# Minibinder substitutions against a Veillonella MmcQ family protein

Target, an MmcQ family protein from Veillonella: MKRNDLRTEPMEIVNLKCEPDLISTLIRESGIYPAYHMNKQHWISVDIEGYEDIEKFKMLVDMSYRLVGHK

Starting minibinder: SELYEKIKAFLDFSEKNSEKLIEDANIYRIELLYLIKNARSEEEIEKAFDNFEKFASSFGENFPDEIKNIDESGFFDYLDYQLSLVEKLLKKLQ

A model of the two together, with the target as the first chain:
Amino acid sequence: MKRNDLRTEPMEIVNLKCEPDLISTLIRESGIYPAYHMNKQHWISVDIEGYEDIEKFKMLVDMSYRLVGHK
Amino acid sequence: SELYEKIKAFLDFSEKNSEKLIEDANIYRIELLYLIKNARSEEEIEKAFDNFEKFASSFGENFPDEIKNIDESGFFDYLDYQLSLVEKLLKKLQ
């Protein structure tokens, strides 16, 4: 997603699948938002330039990989 | 910009007509990110990008007829945007 059309700030995002129980906590962090154009009960959007915790981002990718059908 | 508008139009149309198209694109992106994060060689990275290119090819072939009246360039712009995101994420994941 490119800048400015749907937000007041420029943002590029990636959608990751997420455990439903974690979503309300995760979207409180700067750089993690309710899913854009995806089911908000199962997905989150992460600002790829703004989210600075790379180790947590890697863990979110691992979680997403498991949830889309991998173990 | 014109690219952004095309991507937005594709996403808006797909959300209204088929959530599965957007979901599948995001699933393939997750699989690509995982492979890049765990890649131990340039060969494994190249295989990950090859998988994404195969998805892009097959995605166009499986485009439902009711979606073909949108600007198909918006779909290809969306895939190019996804690839550019993966290139940015490569720095973060390696």
């Amino acid at each position: 997603m490119k800048r400015n059309d749907l937000r007041t700030e420029p943002m590029e995002i990636v959608n990751l699948k997420c455990e439903p129980d974690l979503i309300s906590t995760l979207i409180r962090e700067s750089g993690i938002y309710p899913a854009y154009h995806m089911n908000k009960q199962h997905w989150i959007s992460v600002d790829i330039e703004g989210y600075e915790d790379i180790e947590k981002f890697k863990m979110l990718v691992d979680m997403s990989y498991r949830l889309v059908g991998h173990k | 910009s014109e690219l952004y508008e095309k991507i937005k139009a594709f996403l808006d149309f797909s959300e209204k007509n088929s959530e599965k198209l957007i979901e599948d694109a995001n699933i393939y992106r997750i699989e690509l990110l995982y492979l890049i994060k765990n890649a131990r060689s340039e060969e494994e990275i190249e295989k990950a990008f090859d998988n994404f290119e195969k998805f892009a090819s097959s995605f166009g072939e499986n485009f439902p007829d009711e979606i073909k009246n949108i600007d198909e360039s918006g779909f290809f712009d969306y895939l190019d945007y996804q690839l550019s995101l993966v290139e940015k994420l490569l720095k973060k994941l390696q």

All structures and effects on binding are computed estimates, presumably reasonable, rather than measurements.

1. The E23D variant was predicted to bind far less tightly than the current lead, at this point the starting design. Binder Glu23, in helix 2, had rested against target Met38, and the variant had no reliable bound arrangement. Aspartate keeps the charge but is a carbon shorter, so it may have lacked the reach.

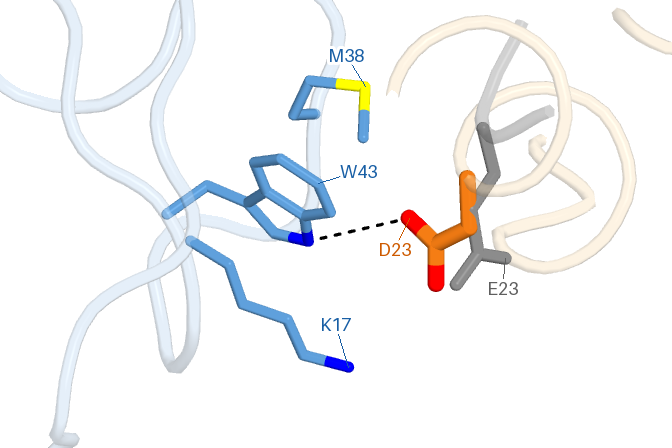
E23D near target Lys17, Met38 and Trp43, with the old side chain gray, the new one orange and target residues blue. These views use one predicted model apiece and draw its polar contacts as dashes; a bond that most other predictions lack is treated as absent in the text.

2. For K88A, the computed verdict was detrimental. Binder Lys88, in helix 5, had lain against target Ile48 and formed salt bridges with Glu12 and Glu49. Alanine offers neither the long chain nor the charge, which probably explained why the variant could not be placed with confidence.

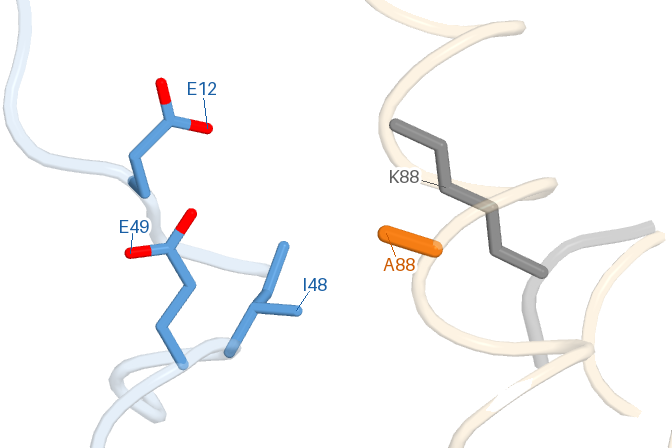
K88A with target Glu12, Ile48 and Glu49.

3. With Y34L in the binder, predicted affinity fell sharply. Binder Tyr34, in helix 2, had packed against target Tyr65, and no dependable complex emerged with leucine. A smaller, branched side chain was perhaps a poor stand-in for a flat aromatic ring.

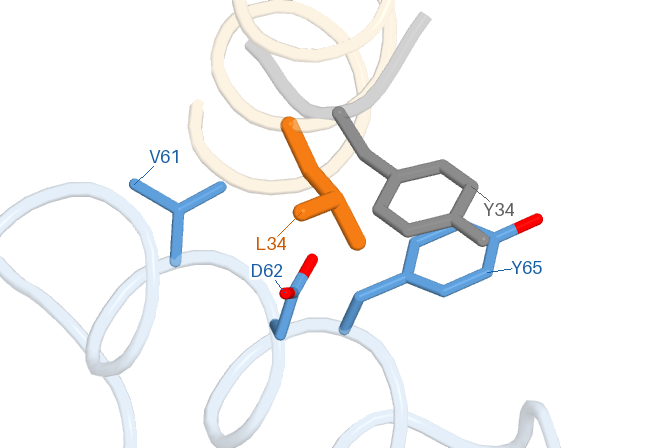
Y34L, laid onto the earlier design's pose, with target Val61, Asp62 and Tyr65.

4. K8Q and E31A together tended to worsen modelled binding greatly, leaving the binder's position uncertain. Binder Lys8, in helix 1, had no steady target contact, whereas Glu31, in helix 2, had touched target Tyr65 and hydrogen-bonded to His70. Losing that bond was a plausible cause, but neither substitution was tested alone.

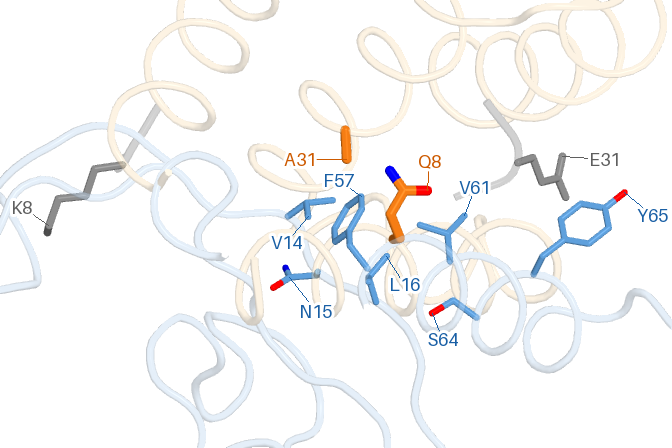
E31A and K8Q, laid onto the earlier design's pose, with target residues including Val61, Ser64 and Tyr65.

5. The predicted effect of Y4N with K37R was a reduction in binding, with no trustworthy placement on the target. Binder Tyr4, in helix 1, had lacked a steady contact. Binder Lys37, in helix 2, had met target Lys58 and formed a salt bridge with Asp62. Arginine preserves that charge, and the contacts did not reveal which substitution mattered.

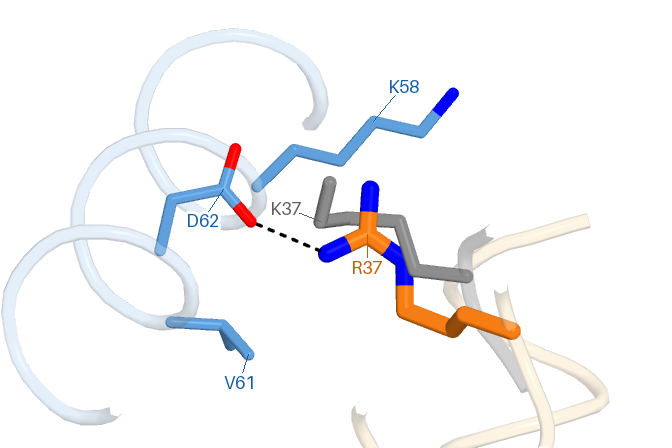
K37R with target Lys58, Val61 and Asp62.

6. The variant carrying Y4R and L33K was expected to bind much more weakly than the current lead, and its docking was unresolved. Binder Leu33, in helix 2, had grazed target Val14, Leu16 and Val61. A charge beside these hydrophobic residues could be costly, although the simultaneous replacement of binder Tyr4 clouded that reading.

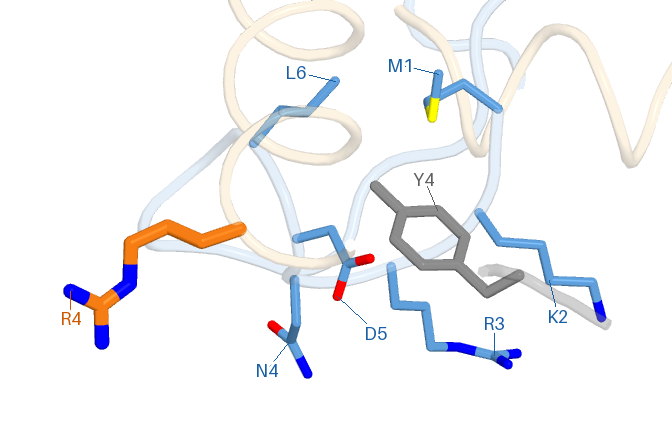
Y4R, laid onto the earlier design's pose, with target Met1 through Leu6.

7. For N26L with Y81N, the computed verdict was strongly detrimental, and no convincing complex formed. Binder Asn26, in helix 2, had sat against target Asn15 and Trp43, while binder Tyr81, in helix 5, had brushed target Glu12 and Ile13. Losing either the polar amide or the aromatic ring could have been responsible.

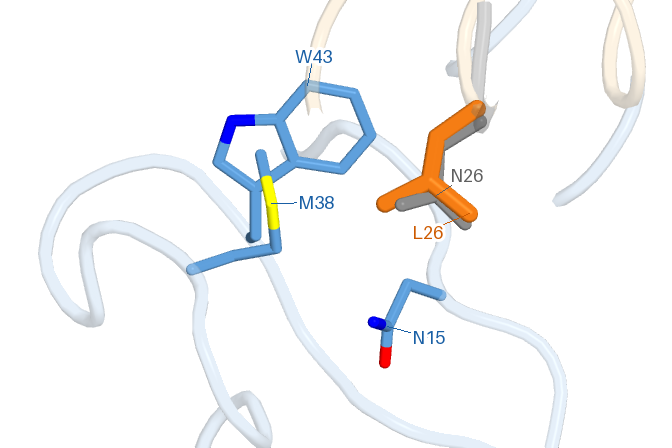
N26L with target Asn15, Met38 and Trp43.

8. With Y4R alone, predicted affinity held about steady, and the current lead was retained. Unlike the tyrosine, binder Arg4 settled against target Glu9 and Pro10, and binder Asn26 gained a hydrogen bond to target Asn15, without evident benefit. This pointed to L33K as the likely problem in trial 6.

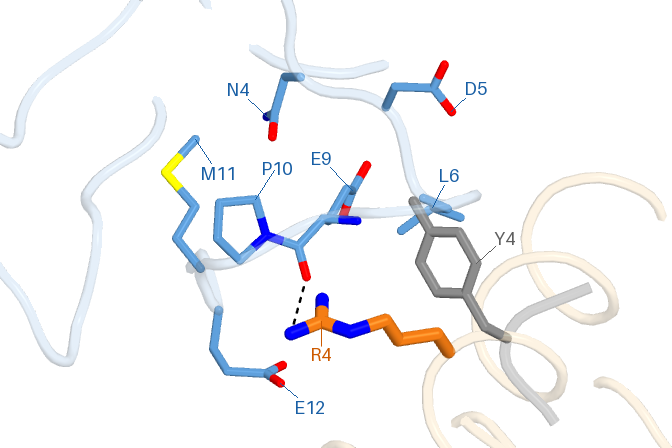
Y4R with target residues including Glu9 and Pro10.

9. E31N with L93V tended to worsen modelled binding and left the binding mode in doubt. Binder Glu31 had reached target Tyr65 and His70, and binder Leu93, in helix 5, had packed against target Phe57 and Lys58. Both replacements were shorter, so either might have fallen short of its partners.

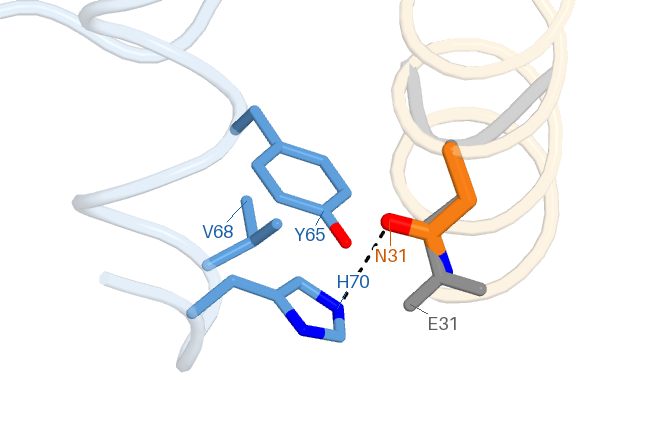
E31N with target Tyr65, Val68 and His70.

10. The predicted effect of K37A with R40K was an improvement, and this variant became the current lead. Binder Ala37 gave up the contact with target Lys58 and the salt bridge to Asp62, while binder Tyr34 came to rest against Asp62. Binder position 40, in a loop, had no steady contact before or after. The salt bridge therefore seemed dispensable, though neither substitution could be credited alone.

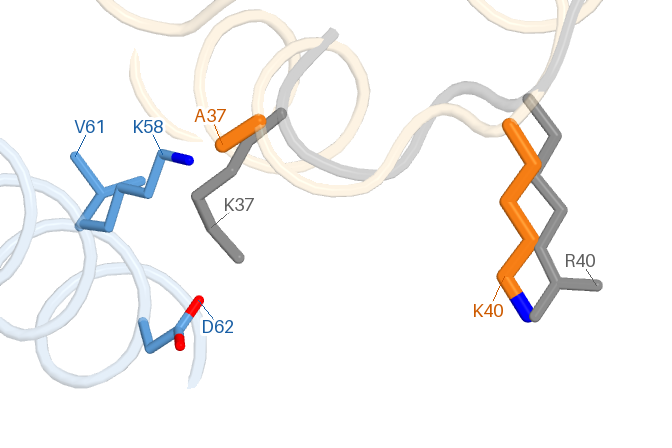
K37A and R40K with target Lys58, Val61 and Asp62.

11. The D12S variant was predicted to bind less tightly. In the current lead, binder Asp12, in helix 1, hydrogen-bonded to target His37; the shorter, uncharged serine made no lasting contact. Binder Leu93 also left target Phe57. New hydrogen bonds from binder Arg29 and Lys92 to the target backbone apparently did not compensate.

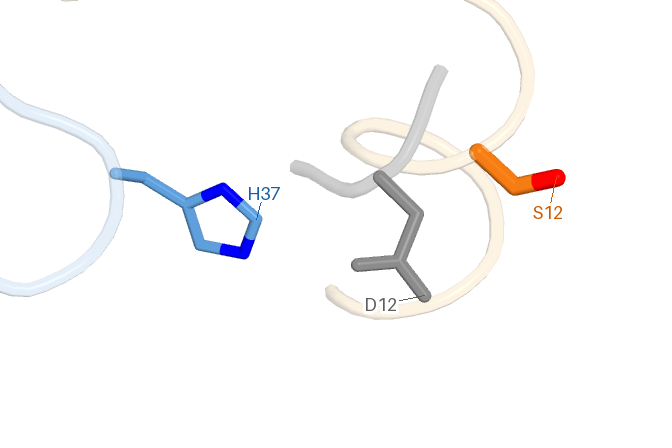
D12S with target His37.

12. For R29Q, the computed verdict was strongly beneficial, and the substitution joined K37A and R40K in the current lead. Binder Gln29, in helix 2, lay against target Val14 as arginine had. Binder Leu33 now packed there too, while binder Lys92 lost a hydrogen bond to the backbone of target Tyr51. A smaller, neutral side chain may have let the helix sit closer to this hydrophobic spot.

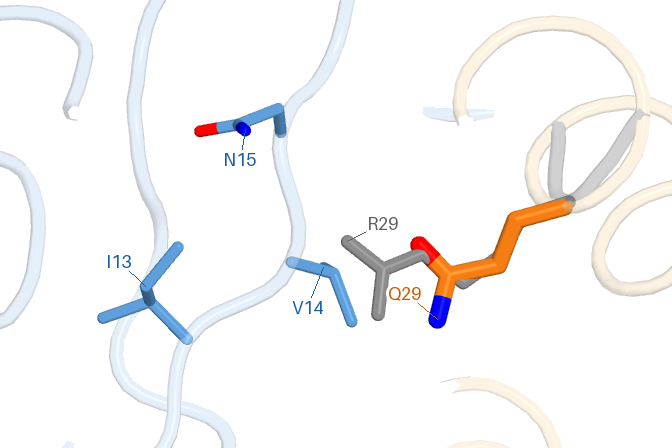
R29Q with target Ile13, Val14 and Asn15.

13. With I67L and E72K in the binder, expected affinity stayed about level, and neither was kept. These positions, in helices 4 and 5, made no steady target contact in either form, which probably explained why even a charge reversal was tolerated.

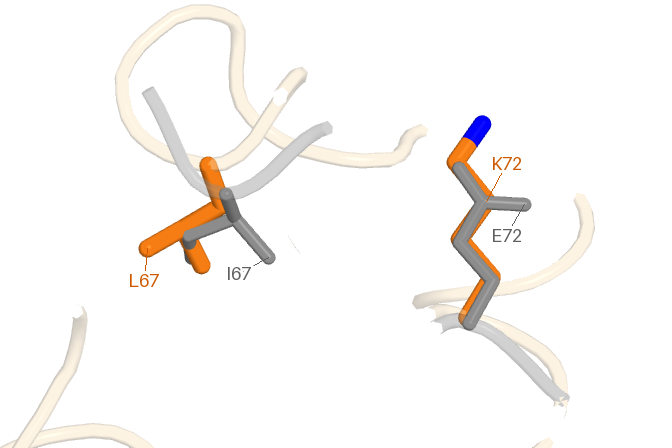
I67L and E72K, with no target residue close enough to draw.

14. Q29F with G60E tended to worsen modelled binding severely. Binder Phe29 still touched target Val14, but binder Leu33 and Leu85 lost that residue, and binder Glu23 lost target Met38. Binder Lys88 regained its salt bridge to target Glu49. The bulky ring may have crowded its neighbours out, although replacing binder Gly60, in helix 3 and without target contacts, could also have disturbed the fold.

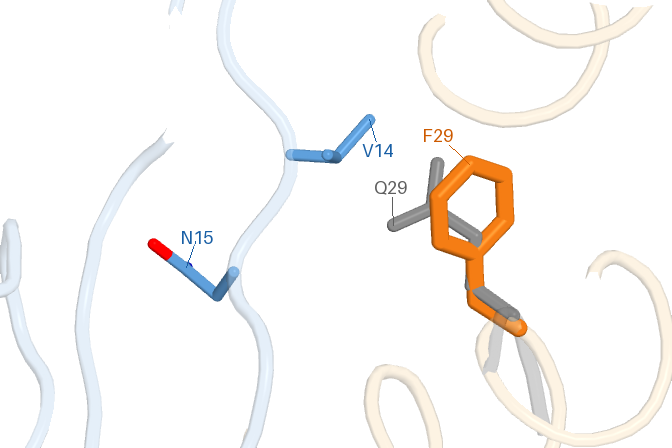
Q29F with target Val14 and Asn15.

15. The predicted effect of Y81T was a large reduction in binding. Binder Tyr81 had only skimmed target Glu12, and threonine only skimmed Met11. Binder Leu85 lost target Val14, while binder Lys88 paired with target Glu49. The direct contacts hardly explained so large a drop; the ring may have supported helix 5, which β-branched threonine suits poorly.

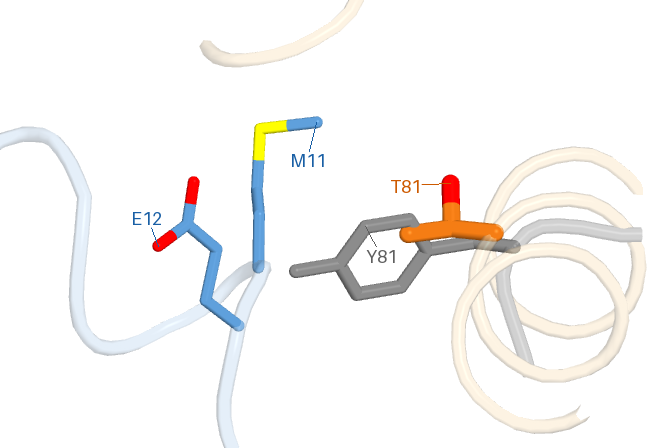
Y81T with target Met11 and Glu12.

16. The variant carrying N26S and E31Y was expected to bind less tightly than the current lead. Binder Ser26 stayed against target Met38 and Trp43 but lost the hydrogen bond to Asn15. Binder Tyr31 stayed against target Tyr65 but lost the bond to His70. Either loss may have outweighed a new contact between binder Ile22 and target Met38.

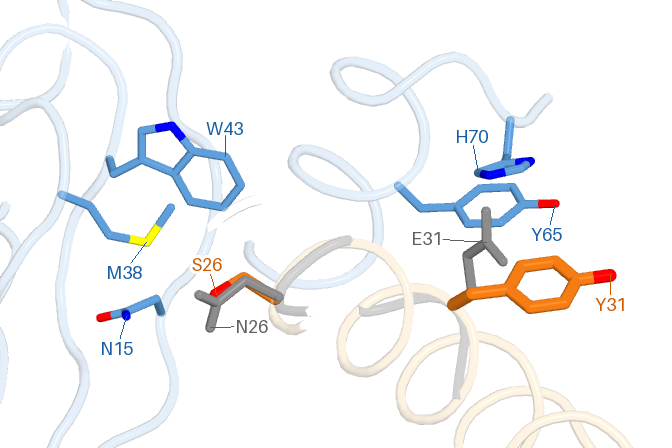
N26S and E31Y with target Asn15, Met38, Trp43, Tyr65 and His70.

17. For L33A, the computed verdict was detrimental. Binder Leu33 had packed against target Val14 and Val61, but alanine only just reached Val61, and binder Leu85 lost Val14 too. Binder Lys92 gained contacts with target Ile48 and the nearby backbone. As with L33K, the result suggested that this site needed a sizeable hydrophobic side chain.

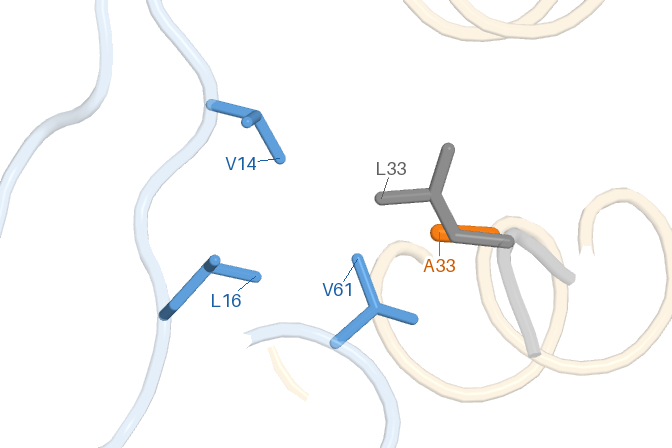
L33A with target Val14, Leu16 and Val61.

18. With D65E in the binder, predicted affinity was essentially unchanged, and the current lead stood. This helix 4 position kept its charge and had no steady target contact with either residue.

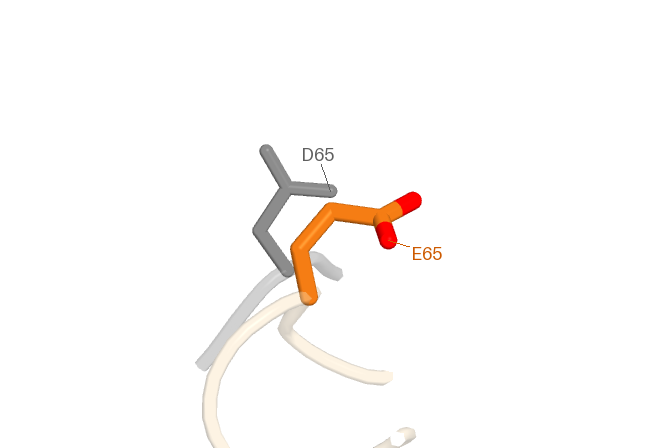
D65E, with no target residue close enough to draw.

19. L11I tended to worsen modelled binding. Binder Leu11, in helix 1, had lain against target Tyr36 and His37, whereas isoleucine reached only His37. Binder Asp12 lost its bond to target His37, and binder Leu33 left target Val14. Branching nearer the backbone may have shifted the helix.

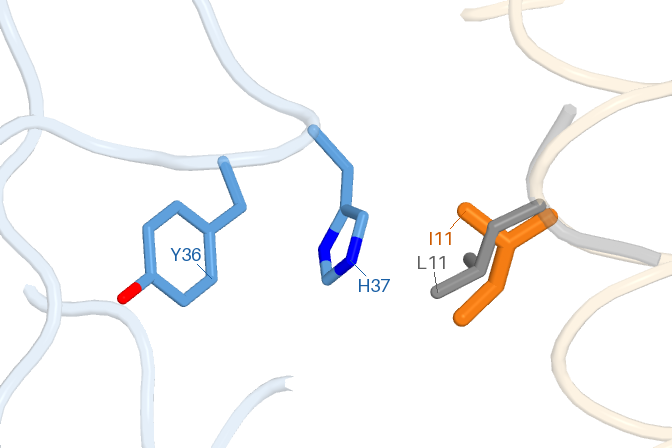
L11I with target Tyr36 and His37.

The best design overall came from trial 12, carried R29Q, K37A and R40K, and was predicted to bind far better than the start.

Final sequence: SELYEKIKAFLDFSEKNSEKLIEDANIYQIELLYLIANAKSEEEIEKAFDNFEKFASSFGENFPDEIKNIDESGFFDYLDYQLSLVEKLLKKLQ

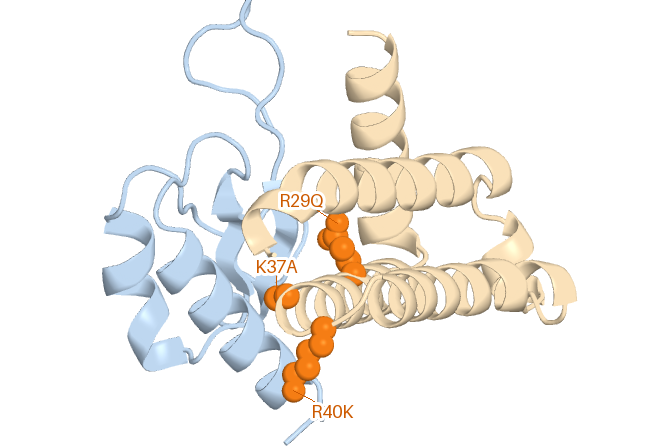
The whole final complex, with the target pale blue, the binder pale orange and side chains that differ from the start as orange spheres.

The predictions favored hydrophobic packing bordered by polar side chains of sufficient reach. In binder helix 2, they favored Leu33 against target Val14 and Val61, neutral Gln29 beside Val14, aromatic Tyr34 against Tyr65, and full-length Glu23 against Met38. Binder Asn26 and Glu31 supplied hydrogen bonds to target Asn15 and His70, though they were only changed alongside other positions. Binder Ile30, never varied, sat among target Leu16, Trp43, Tyr65 and Val68.

In binder helix 1, the predictions favored Leu11 and Asp12 at the target's Tyr36–His37 loop. In helix 5, they favored keeping Tyr81 and the positive Lys88 opposite target Glu12, while binder Leu85, Leu89 and Leu93 covered the hydrophobic patch around target Ile48 and Phe57. They disfavored shortening these contacting side chains, β-branching at binder positions 11 and 81, and probably charge at 33 or bulk at 29. Extra contacts alone did not ensure better predicted binding, and the salt bridge to target Asp62 appeared unnecessary.